Side-chain swaps in a nanobody against a DUF1579 protein

The target was a bacterial DUF1579 domain-containing protein, possibly a single domain of it.

Target sequence: MTVGMNPALATLDRAVGIWTVTGSHPYLPGRTLRGRVAFDRIEGGAFVRMHSTMDDPEIPEGVAIFGTDDADNACTMLYFDVRGVARKYDVVLHADGFTWSRDAPQFAQRFRVTISKDGHTMEGEGTMKKDGPTWEPDLRLSYVRASK

Starting nanobody, numbered sequentially along the chain: QVQLVESGGGSVQAGGSLRLSCAASGNIKSLLGVGWFRQAPGKEREGVAALYRFDNFRYYADSVKGRFTVSLDNAKNTVYLQMNSLKPEDTALYYCAATETLKLDLILDTSQYKYWGQGTQVTVSA

All structures and binding outcomes here were computed, and none was measured.

1. The first variant combined D55V, Y59R and L104K. In the binder's CDR2, Asp55 formed salt bridges with target Arg83 and Arg87, and Tyr59 lay against Arg83. In CDR3, Leu104 packed against target Glu58, Pro60 and Arg83. In simulations of the complex, the variant was predicted to bind less favorably than the starting design, which remained the reference. No reliable pose emerged. Removing an acid and adding two positive charges near target arginines may have been costly, but no swap could be blamed individually.

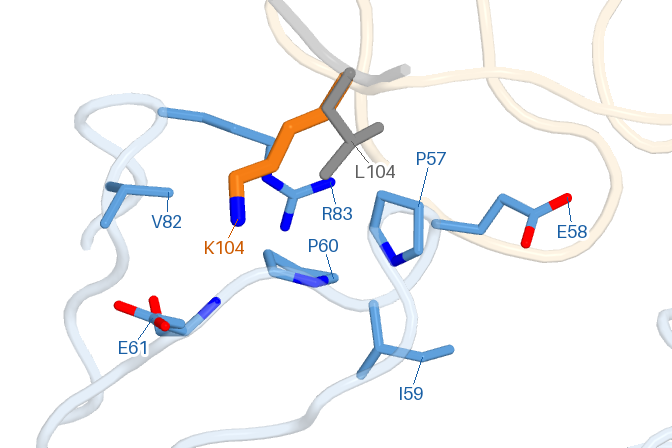
L104K laid onto the reference pose, with the old side chain gray, the new one orange and target residues, including Glu58, Pro60 and Arg83, blue. These views use one predicted model apiece and draw its polar contacts as dashes; a bond that most other predictions lack is treated as absent in the text.

2. L102I changed a CDR3 leucine that only grazed target Pro57 and Glu58. With this swap, the predicted association deteriorated, and the reference stood. The model could not place the variant with confidence, and such slight original contacts did not explain the loss. Isoleucine branches closer to the backbone and may have altered the loop's shape.

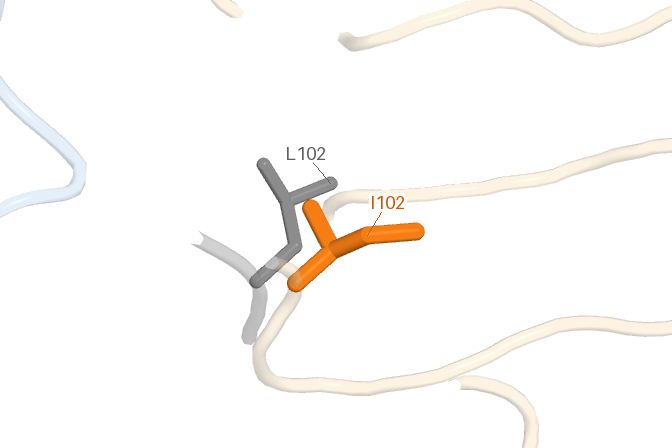
The L102I site, with no target residue near enough to be drawn.

3. D55P replaced the CDR2 aspartate that paired with target Arg83 and Arg87 and also rested against Phe107. This variant was predicted to be a weaker binder than the reference and was dropped. Its pose was uncertain. Proline has no charge to offer the arginines and restricts the backbone, and either property could have mattered.

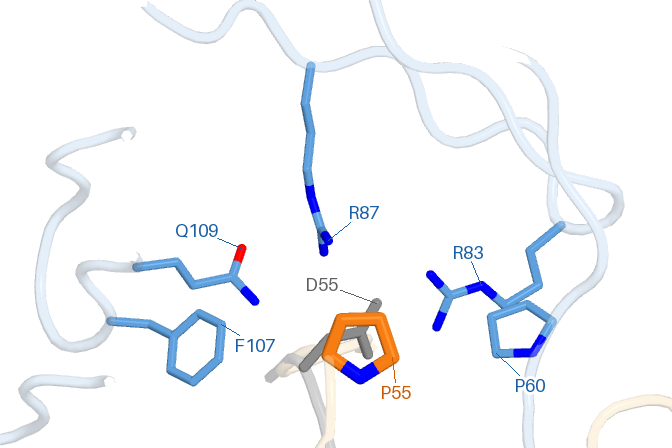
D55P laid onto the reference pose beside target Arg83, Arg87 and Phe107.

4. F54I exchanged a CDR2 phenylalanine that packed against His25 and Ile59 in the target's loops. With the reference as the baseline, the swap raised predicted affinity, and the variant became the new reference. Ile54 kept the His25 contact and traded Ile59 for target Tyr27. Elsewhere, binder Tyr52 reached target Pro60, binder Lys103 met target Pro57, and binder Leu104 gained a backbone hydrogen bond to Pro57 while leaving Arg83. A more compact hydrophobic side chain probably fitted better than the ring, letting nearby residues settle.

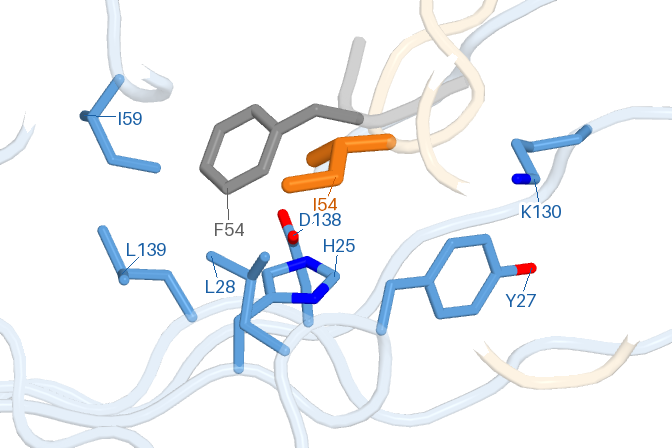
F54I among target His25, Tyr27, Leu28 and Ile59.

5. Three swaps came together: L32H, Y52Q and L102I. Leu32 in CDR1 packed against target Leu28 and Glu58. Tyr52 in CDR2 hydrogen-bonded to the Glu58 backbone and lay against target Pro60, while binder Leu102 hardly reached the target. The computed outcome was a steep decline, so the reference was kept. No dependable pose was found. Replacing two packing residues with more polar ones may have hurt, but L102I had already fared poorly alone, and the effects could not be separated.

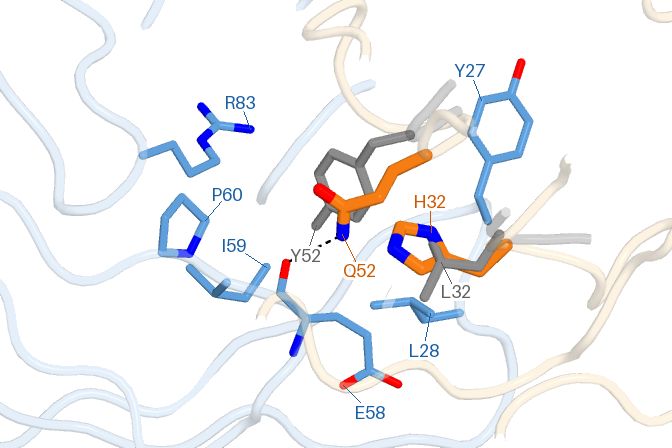
Y52Q and L32H near target Leu28, Glu58 and Pro60.

6. I54H put an imidazole ring where the binder's isoleucine touched target His25 and Tyr27. In simulations, the variant was predicted to bind far less favorably than the reference and was set aside. Its placement on the target was unresolved. Since the larger phenylalanine had been accommodated here, polarity seemed a likelier cause than size: histidine needs hydrogen-bond partners when buried.

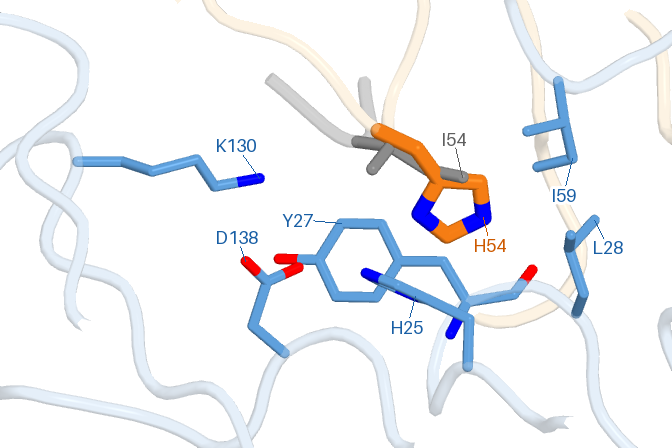
I54H laid onto the reference pose near target His25 and Tyr27.

7. D55E lengthened the binder's acidic side chain between target Arg83 and Arg87 by one methylene group. With this swap, the modelled association deteriorated sharply, and the reference kept Asp55. There was no trustworthy pose to inspect. Negative charge alone was apparently insufficient, and aspartate's shorter reach may have been what positioned the carboxylate for both salt bridges.

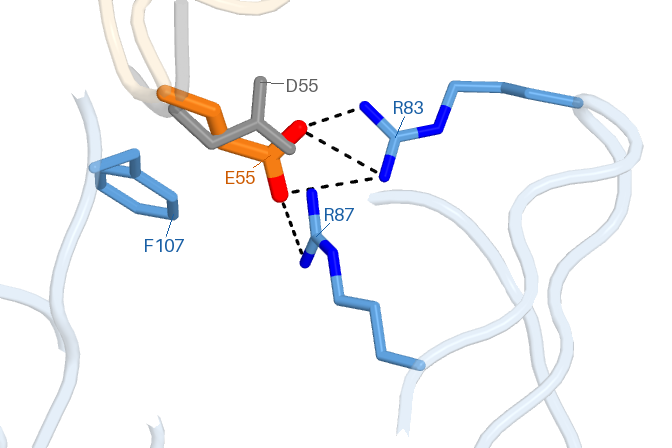
D55E with target Arg83, Arg87 and Phe107.

8. I54V trimmed one carbon from the CDR2 side chain that packed against target His25 and Tyr27. The variant was predicted to be a weaker binder than the reference, which retained Ile54. Val54 still touched both residues, binder Leu32 gained contact with Tyr27, and binder Asn56 hydrogen-bonded to target Asp131. These contacts did not account for the decline, though valine may have filled the space less completely.

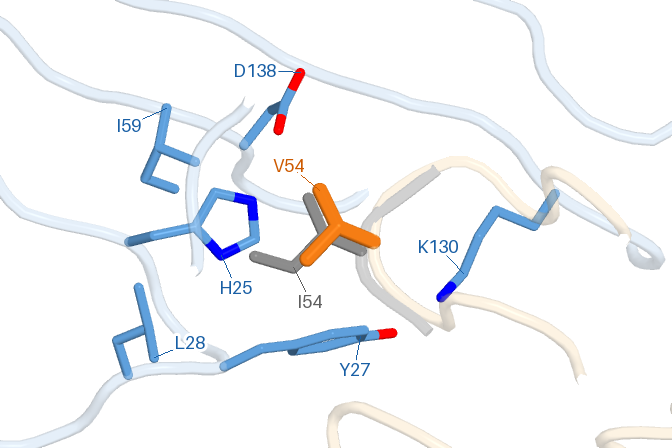
I54V beside target His25, Tyr27 and Leu28.

9. L32W introduced a large indole ring in CDR1, where leucine lay against target Leu28 and Glu58. Relative to the reference, the swap greatly lowered predicted affinity and was not carried forward. The variant had no well-defined pose. Tryptophan was plausibly too bulky for the space between the binder and these two target loops.

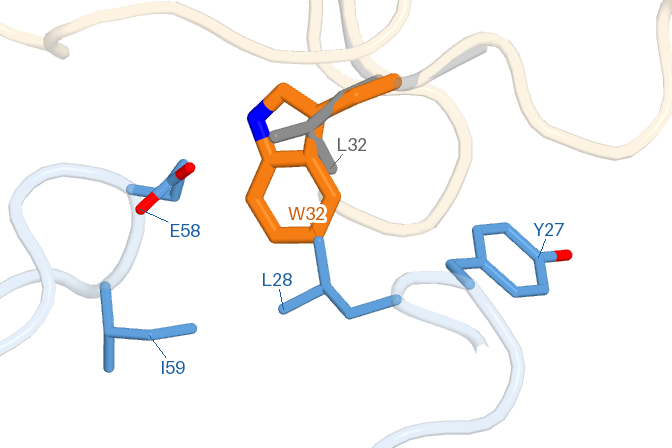
L32W laid onto the reference pose near target Leu28 and Glu58.

10. F57L replaced a CDR2 ring that rested against target Arg83 and the strand residue Val85. The computed outcome for binding was essentially no change, and the reference stayed. Leu57 preserved both contacts. Binder Asn56 and Tyr59 gained hydrogen bonds to target Asp131 and Arg83, respectively, while binder Tyr52 lost target Pro60. This patch seemed to accept hydrophobic cover without requiring an aromatic ring.

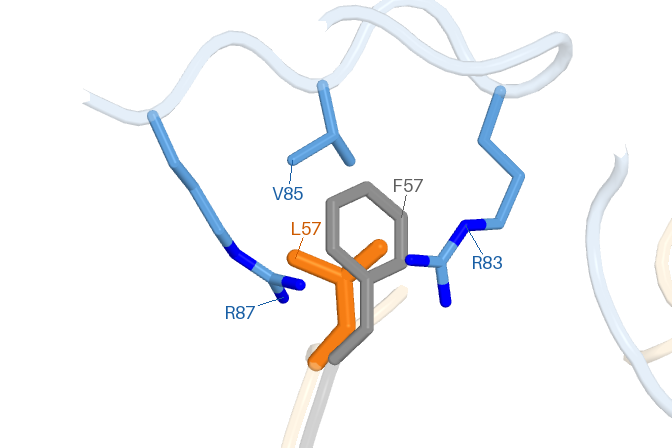
F57L next to target Arg83, Val85 and Arg87.

11. Y59E placed an acid where the binder's tyrosine now only brushed target Arg83. In simulations, the variant was predicted to bind about as favorably as the reference and did not replace it. Glu59 made no lasting target contact, so a nearby opposite charge had not been enough for a salt bridge. The binder's Tyr52 contact with target Pro60 and its Lys103 and Leu104 contacts with target Pro57 also disappeared, suggesting that they were dispensable here.

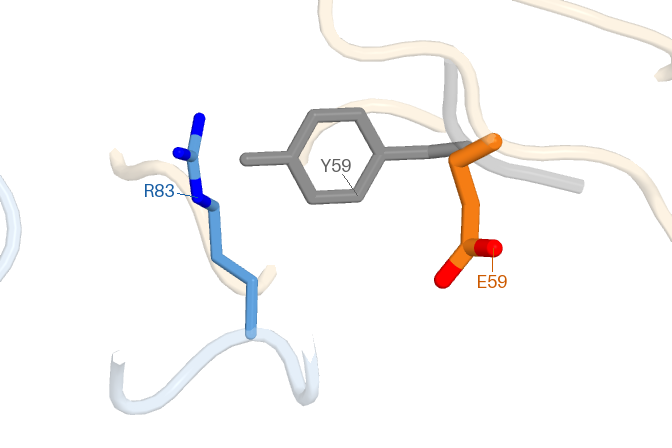
Y59E and target Arg83.

12. D55L substituted a hydrophobic side chain for the binder aspartate that bridged target Arg83 and Arg87 and touched Phe107. With this swap, the predicted association deteriorated severely, leaving the reference in place. The model settled on no clear pose. Any packing leucine offered Phe107 presumably could not replace the salt bridges. Together with proline and glutamate, this pointed to a need for both aspartate's charge and its shape.

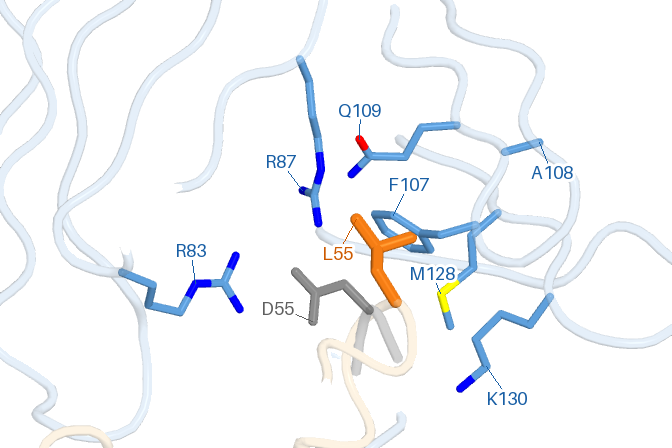
D55L laid onto the reference pose among target Arg83, Arg87 and Phe107.

13. I54R brought a long, positive side chain to the binder position facing target His25 and Tyr27. This variant was expected to be a much weaker binder than the reference and was discarded. Its binding geometry remained uncertain. Arginine is costly to strip of water, and the result echoed histidine's in suggesting a site suited to a nonpolar residue.

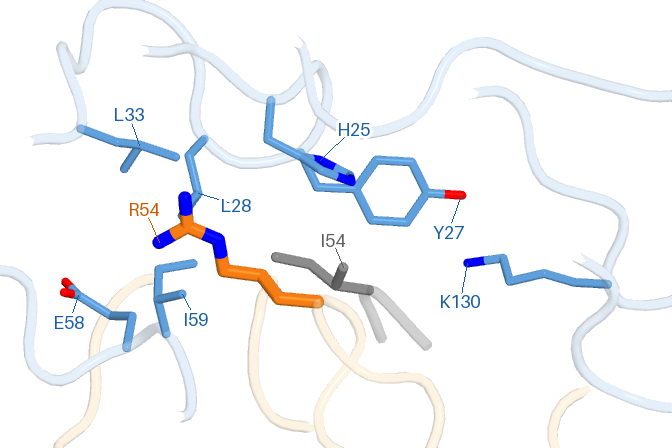
I54R laid onto the reference pose near target His25, Tyr27 and Lys130.

14. S30K, D55E and L102D were combined. Ser30 in CDR1 touched target Pro29, binder Asp55 held the two target arginines, and binder Leu102 skimmed target Pro57 and Glu58. Against the reference baseline, the swaps lowered predicted affinity substantially, and none was kept. No convincing pose resulted. D55E alone had caused a large decline, so this variant revealed little about the other two swaps.

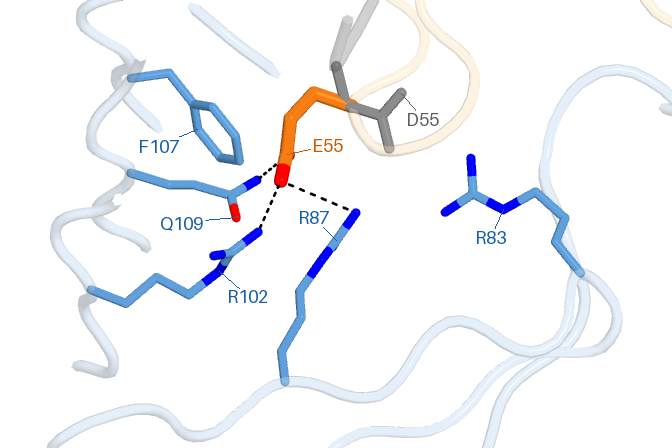
D55E with target Arg83, Arg87 and Phe107.

15. L104V shortened a CDR3 residue that packed against target Glu58 and Pro60 and shared a backbone hydrogen bond with target Pro57. The computed outcome was an improvement, and this variant, carrying F54I and L104V, became the reference. Val104 retained all those interactions and added packing against target Arg83. Binder Asn56 hydrogen-bonded to target Asp131, while binder Ser30 and Tyr52 lost target Pro29 and Pro60, respectively. The shorter, branched side chain may have let CDR3 sit more snugly.

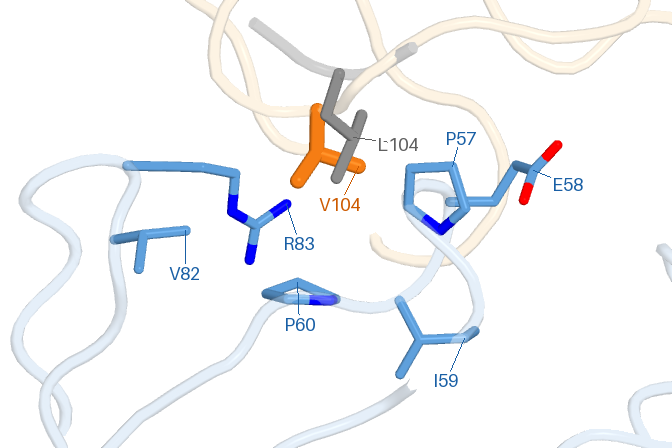
L104V among target Pro57, Glu58, Pro60 and Arg83.

16. R53Q, D105R and Q112F were introduced together. Arg53 in CDR2 packed against target Tyr27 and hydrogen-bonded through its backbone to target Lys130. In CDR3, Asp105 grazed target Val82, and Gln112 had no persistent contact. In simulations, the variant was predicted to bind more favorably than the reference and replaced it. Gln53 kept both interactions, Arg105 formed a salt bridge with target Glu61 and packed against Val82, and Phe112 made no stable target contact. Binder Lys29 and Thr101 gained hydrogen bonds to target Tyr27 and Glu58, respectively, while binder Leu32 lost target Leu28. Reversing the charge near Glu61 was a plausible contributor, but no variant isolated it.

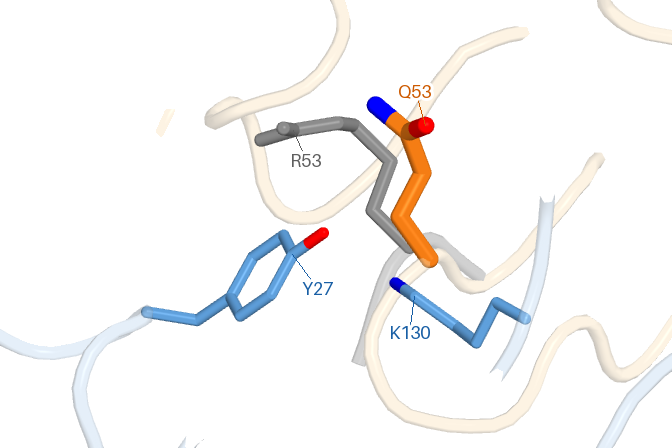
R53Q beside target Tyr27 and Lys130.

The best design overall carried R53Q, F54I, L104V, D105R and Q112F. It was predicted to bind far better than the start, with a confidently modelled interface.

Final sequence: QVQLVESGGGSVQAGGSLRLSCAASGNIKSLLGVGWFRQAPGKEREGVAALYQIDNFRYYADSVKGRFTVSLDNAKNTVYLQMNSLKPEDTALYYCAATETLKVRLILDTSFYKYWGQGTQVTVSA

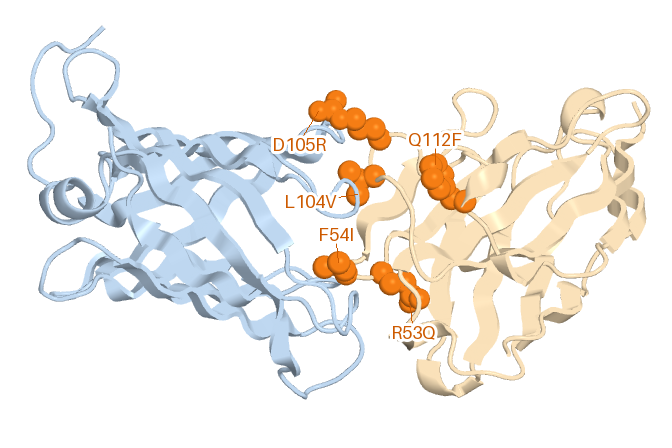
The final complex, with the target pale blue, the binder pale orange and the side chains that differ from the start as orange spheres.

The predictions favored an interface built around CDR2. Binder position 55 called for aspartate, paired with target Arg83 and Arg87. Position 54 did best with a medium-sized hydrophobic side chain, isoleucine, against target His25 and Tyr27, while position 57 accepted phenylalanine or leucine over target Arg83 and Val85. Hydrogen bonds from binder Tyr52, Gln53, Arg58 and Asn74 to target Glu58, Lys130, Gln106 and Asp131, respectively, supported this core, though none of these residues was varied alone.

In CDR3, the predictions favored a small hydrophobic residue, valine, at binder position 104, against target Glu58, Pro60 and Arg83. Arginine at binder position 105 complemented target Glu61, although its individual benefit was unproven. Within the binder, they argued against proline, leucine or even glutamate at 55, against polar, charged or undersized side chains at 54, against tryptophan at 32, and against isoleucine at 102.